# Interface mutations in a minibinder against TonB

The target was TonB from Mariniradius, possibly a single domain of the protein. Its site combined a largely hydrophobic helix, neighbouring strands and a partly acidic loop.

Target sequence: MKTKLIITALLTAAMFYAFPSTAHETAKSKETVQQQVDEMPVPPGGMEGWINYFKNNLKYPEAAKKNGVEGMVMLSFIVRKDGSVSDVQVLRGIGAGCDEEAVRLLTNSEKWTPGKKENKPVDVEMKLPVQFKL

Starting 71-residue binder: DEEVEEIKELIEEGAEEVSEAIREGYSDEELFRLVRRIMRRMRRAAKSRKSRYYVRYGYMVLMTLVPLRQQ

Backbone model:
Amino acid sequence: MKTKLIITALLTAAMFYAFPSTAHETAKSKETVQQQVDEMPVPPGGMEGWINYFKNNLKYPEAAKKNGVEGMVMLSFIVRKDGSVSDVQVLRGIGAGCDEEAVRLLTNSEKWTPGKKENKPVDVEMKLPVQFKL
Amino acid sequence: DEEVEEIKELIEEGAEEVSEAIREGYSDEELFRLVRRIMRRMRRAAKSRKSRYYVRYGYMVLMTLVPLRQQ
């Protein structure tokens, strides 16, 4: 069997997100980190508290203001089974300090309620877009 | 698992749609209506308890995008 089929599946994931169920082995990148769980992690303060945290704490970078930089920063991160946030990565950035500010906000958040699989807390990979608008 | 992946796709598509609407200057009311429309699509697709948890996550994601105004 040629590895081309596996590579195609990765490209297909970029094009066919809803392609069914075939590639749950994407966990190869992190053996202990779950990408699907029975209960998603809950941010500190719940949904409303999270929204308020961003509203109250986002600092628009001066370079971004000066140059009119706007857009969406996409982060990935892990909510650990103890509720801590780790392994924050910028999947797609807009530069001008915005990427770093998005990371700062997430890294400085309080502890989350961990996600669960089969009634046990587990490490969960998550994605979070952060909007910068002047 | 299939339902969950569908919901995750809808979340990603919805985030792009909301981000574009923000860049296009949608009012707060228009953005809220857009989020409601996206949420209805997710809720219609989410039949299992597992996928309903992902719908809640989707709501958090979309609403985090909208209320980032400072002044």

All structures and binding effects were computed rather than measured. The binder engaged the site through helices 1 and 3, and each variant was made from the best design so far. Residues belong to the binder unless assigned to the target.

## The contact faces of helices 1 and 3

The first variant combined D1S, V4S and A15L. V4 rested on target Q36, which D1 grazed, while A15 in helix 1 brushed target M72 and P129. The variant was predicted to underperform the starting design by a wide margin. No reliable pose emerged; leucine may have crowded the interface, or serine lost the valine's packing.

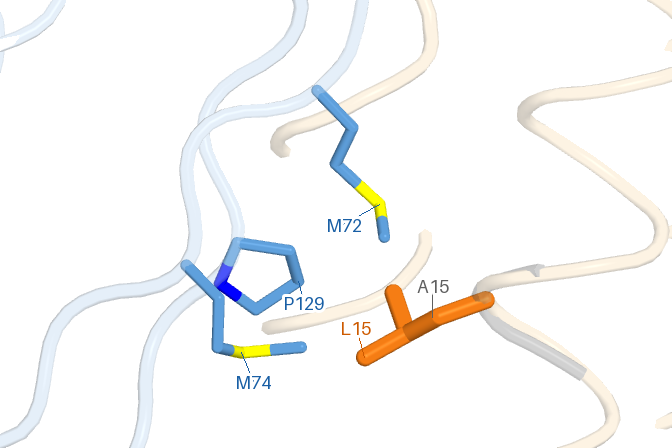
A15L overlaid on the earlier pose near target M72, M74 and P129, with the old side chain gray, the new orange and the target blue. These views use one predicted model apiece and draw its polar contacts as dashes; the text counts only contacts that most of the models share.

S19E, V61P and L65Q altered residues facing the target strands: S19 hydrogen-bonded to target Q131, V61 met target P129, and L65 covered both and target M72. Computed binding was worse. The pose was uncertain, plausibly because proline distorted helix 3 or glutamine weakened nonpolar packing.

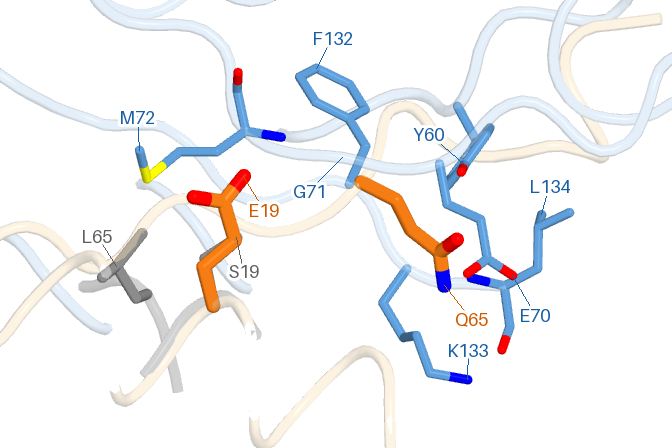
L65Q and S19E overlaid on the earlier pose near target M72 and K133.

E2Q, Y59L and T64M replaced a glutamate without steady contacts and two helix 3 residues lying against target M47 and F54, respectively. With these applied, binding was expected to weaken. No dependable contacts were available to explain why.

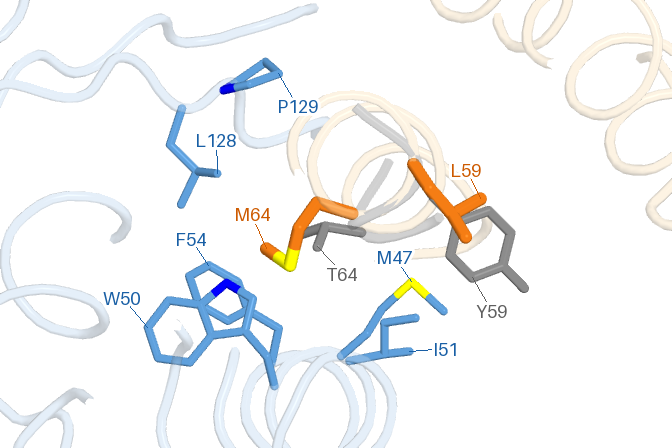
T64M and Y59L beside target M47, I51 and F54.

E2W, Y53F and P67D came next; in helix 3, Y53 had leaned on target E39 and P67 had skimmed target K55. The set hurt predicted binding. The binder could not be placed reliably, and the cause remained unclear.

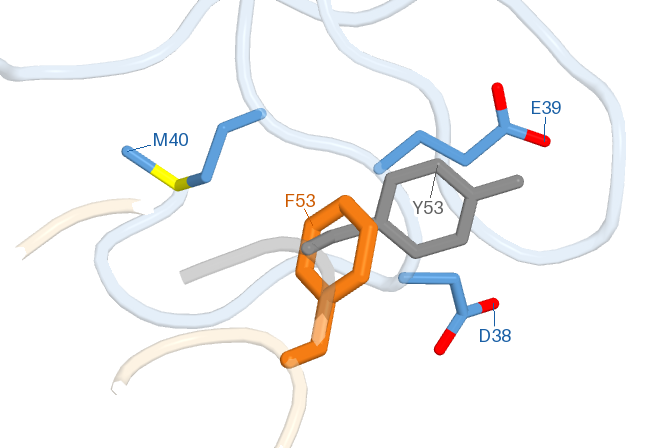
Y53F beside target D38, E39 and M40.

E9R, M60R and V61A were introduced together. E9 had no steady partner, M60 nestled against target P43, M47 and W50, and V61 touched target P129. The variant fell far below the starting design in predicted binding. Its pose was unresolved, but a charged arginine probably suited that hydrophobic patch poorly.

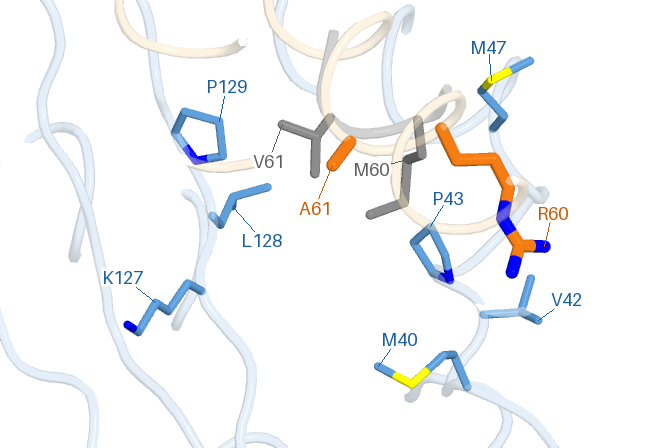
M60R and V61A beside target P43, M47 and P129.

## The tyrosines of helix 3

E12D, Y53L and Y57E changed two tyrosines and the salt-bridge partner of target K127. Y57 had lain across target M40 and M126 and hydrogen-bonded to the K127 backbone. Modelled binding was worse. No clear pose formed, perhaps because glutamate could not replace a ring's packing against methionines.

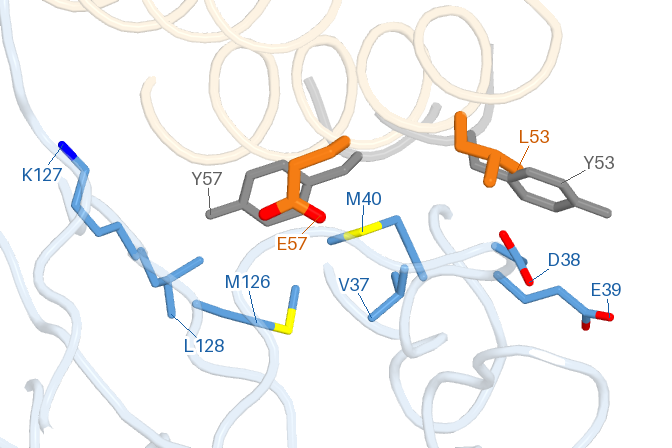
Y53L and Y57E beside target E39, M40 and M126.

In the I22Y, Y53L and Y54T variant, the original I22 had contacted target Q131 and K133, while Y54 had touched target M40 and hydrogen-bonded to the backbone of target Q35 and V37. Binding was expected to weaken sharply. Placement was uncertain, although threonine was probably too short to reach that backbone.

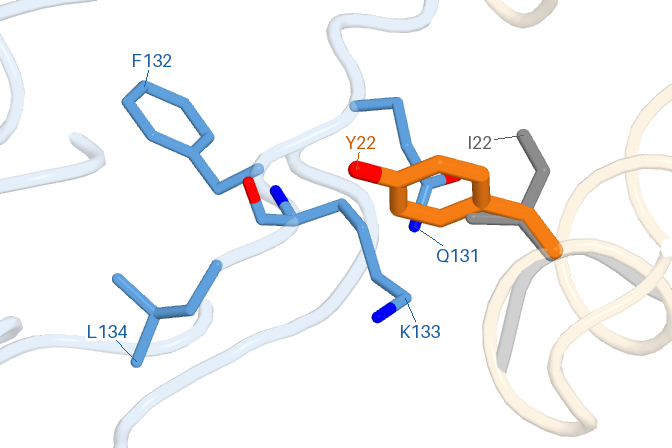
I22Y overlaid on the earlier pose near target Q131 and K133.

K50E, Y57F and Q70N affected a salt bridge to target D38, the Y57 hydroxyl and a glancing contact with target K55, respectively. They greatly hurt predicted binding. Without a trustworthy pose, repulsion from the acidic loop and a lost hydrogen bond both remained plausible causes.

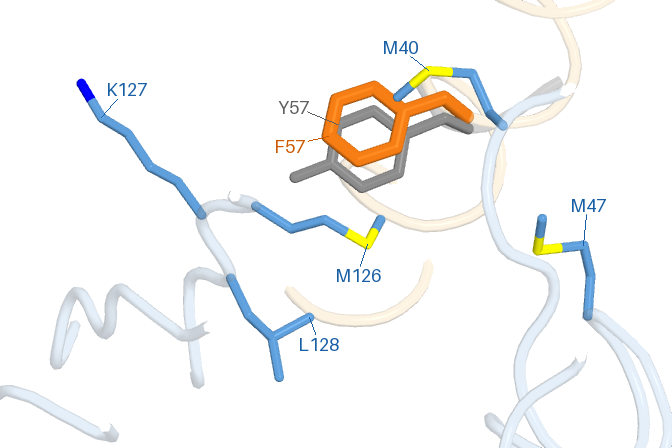
Y57F beside target M40, M126 and K127.

E12Q, Y57L and L65Y replaced both partners of target K127 and the leucine over target P129. The variant was predicted to underperform severely and had no settled pose. Lost polar contacts or excess bulk at position 65 could have contributed.

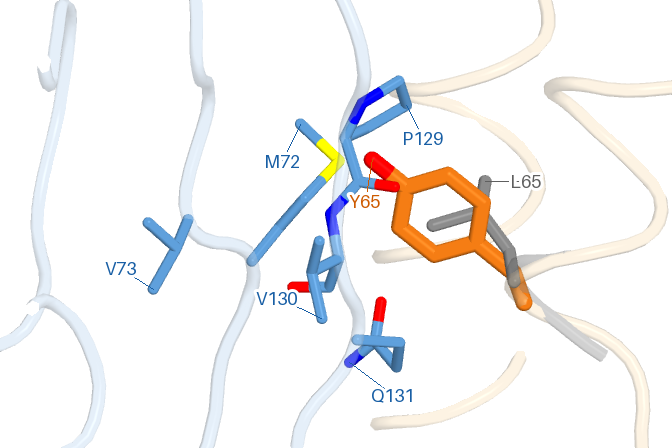
L65Y overlaid on the earlier pose near target M72, P129 and Q131.

## Position 19 and the target strands

E9Q, A15L and S19K all lay in helix 1, where A15 and S19 faced target M72. Relative to the starting design, computed binding was worse. The new contacts were undetermined; both variants containing A15L had lost ground, hinting at limited room there.

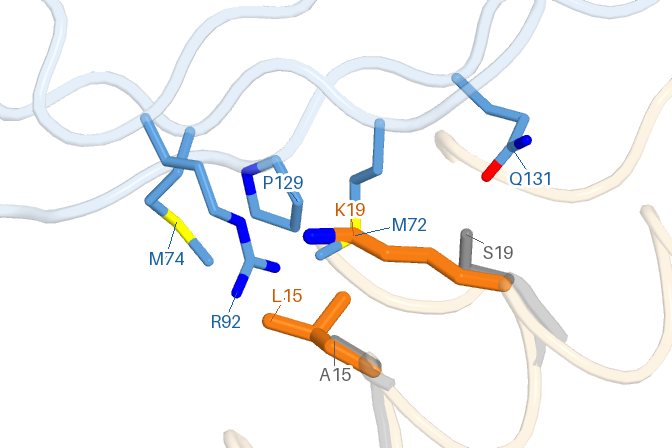
S19K and A15L overlaid on the earlier pose near target M72, R92 and Q131.

S19D, I22V and Y53A changed two neighbours of target Q131 and the tyrosine on target E39. Binding was expected to stay about the same, and the starting design was retained. D19 kept target M72 but lost the hydrogen bond, V22 kept only target K133, and A53 grazed target D38 and M40. The lost contacts therefore seemed dispensable in this combination.

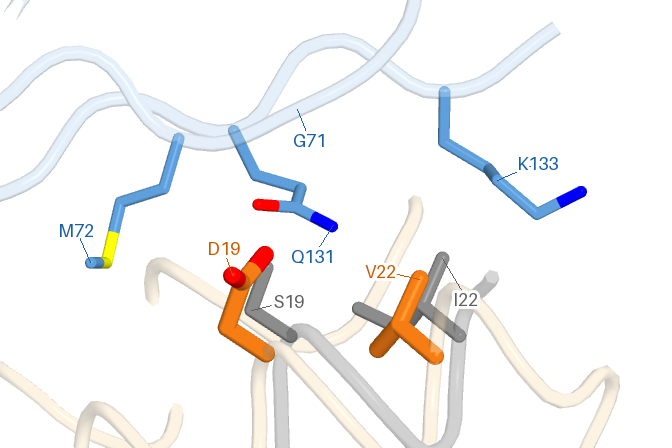
S19D and I22V beside target M72, Q131 and K133.

S19D was then combined with Y53L and Y57E, at the tyrosines contacting target E39, M40 and M126. This hurt predicted binding greatly and left no credible pose. Since S19D and loss of the Y53 ring had just been tolerated, Y57E was the likeliest cause, though it was never isolated.

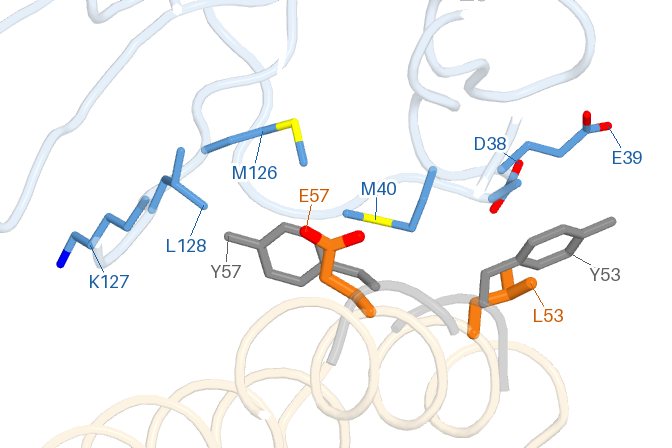
Y57E and Y53L beside target M40, M126 and K127.

## The binder's ends and the target helix

D1N, E2D and P67E modified the starting design where it only brushed the target, at target Q36 through D1 and target K55 through P67. The variant was predicted to outperform it by a wide margin and became the best design so far. E67 formed a salt bridge with target K55 and rested on target I51, N1 made a backbone hydrogen bond to target Q36, and D2 had no steady partner. Elsewhere, R69 gained contact with target K133, and Y54 lost its bond to target Q35.

Anchoring at both ends may explain the gain. Glutamate reaches farther than the aspartate tried earlier at position 67, but different accompanying mutations prevented a direct comparison.

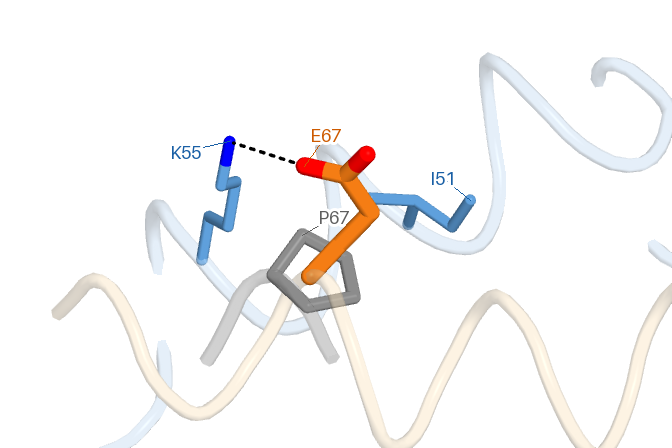
P67E beside target I51 and K55.

S19D, Y59R and T64N were made in this new design, where S19 bonded to target Q131, Y59 lay on target M47 and T64 now met target I51. Computed binding was far worse. D19 preserved the serine's contacts, R59 scarcely reached M47, and N64 kept I51 while hydrogen-bonding to the backbone of target P129. Placing a polar amide on a hydrophobic surface may have cost more than that bond returned.

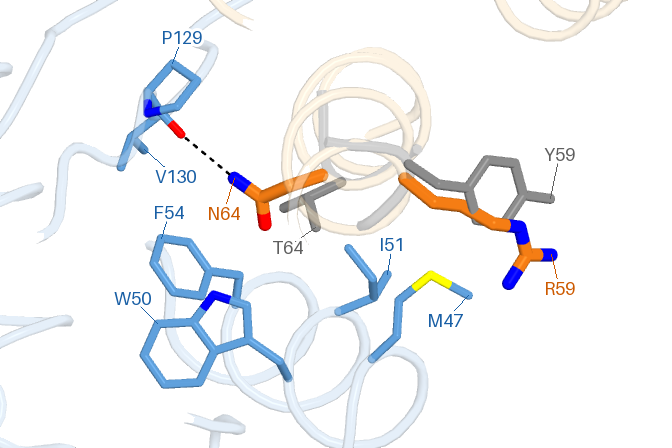
T64N and Y59R beside target M47, I51 and P129.

V4S, I22W and K50N replaced side chains resting on target Q36, on target Q131 and K133, and on target V37 and D38, respectively. Binding was expected to weaken greatly against the best design so far. No convincing pose remained, possibly reflecting lost packing on the loop or an oversized ring at position 22.

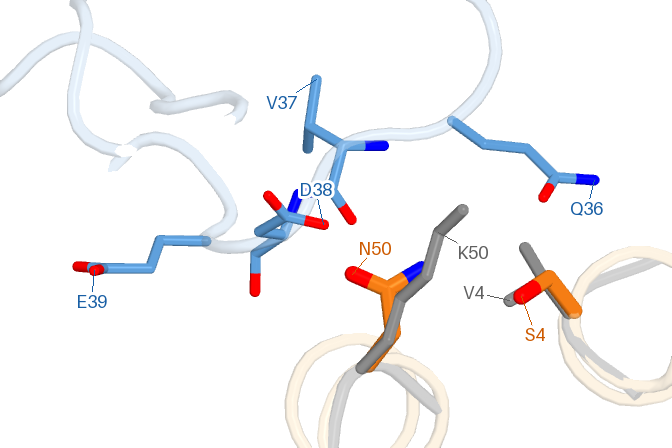
K50N and V4S overlaid on the earlier pose near target Q36, V37 and D38.

I22V, Y59R and L68V were also added to the design carrying D1N, E2D and P67E. I22 had touched target Q131 and K133, Y59 target M47, and L68, just beyond helix 3, target F54 and K55. The set greatly helped predicted binding and was kept. V22 and R59 retained their predecessors' partners, V68 kept only F54, and M63 gained target M47. These modest changes did not clearly explain the gain, although the smaller valines may have allowed closer seating.

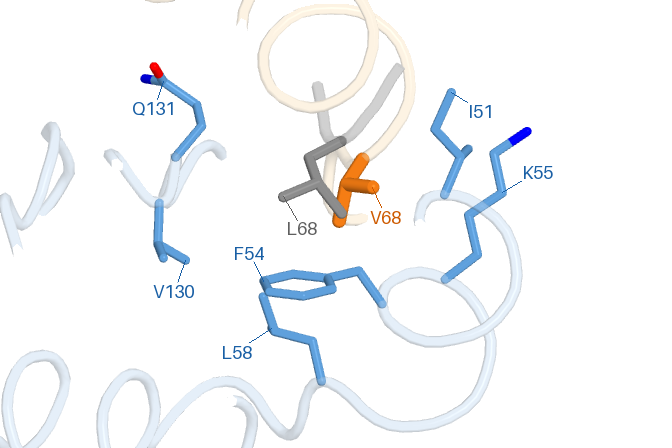
L68V beside target F54, K55 and L58.

## The complete interface

The best design overall carried D1N, E2D, I22V, Y59R, P67E and L68V. It had a confidently modelled interface and was predicted to bind far better than the start.

Final sequence: NDEVEEIKELIEEGAEEVSEAVREGYSDEELFRLVRRIMRRMRRAAKSRKSRYYVRYGRMVLMTLVEVRQQ

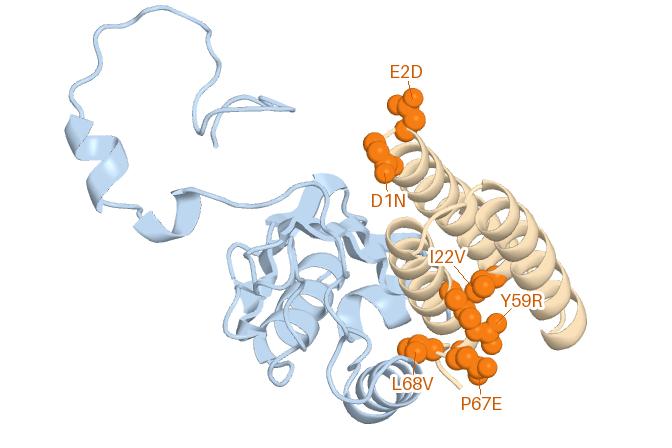
The final complex, with the target pale blue, the binder pale orange and side chains differing from the start as orange spheres.

Because mutations always came in threes, preferences at single positions were inferred. The predictions favored a nonpolar core, with M60 on target P43, M47 and W50, and V61 and L65 around target P129. They favored tyrosines at 54 and 57, combining methionine packing with hydrogen bonds to the target backbone. Around this core they favored complementary charges: E12 and E67 opposite target K127 and K55, and K50 near target D38.

Compact side chains appeared to suit positions 15, 22 and 68, while 19, 53 and 59 tolerated change in some combinations. The predictions argued against charge at 60, proline at 61, large side chains at 15, aromatic rings at 22, and replacing V4, Y54, Y57 or T64.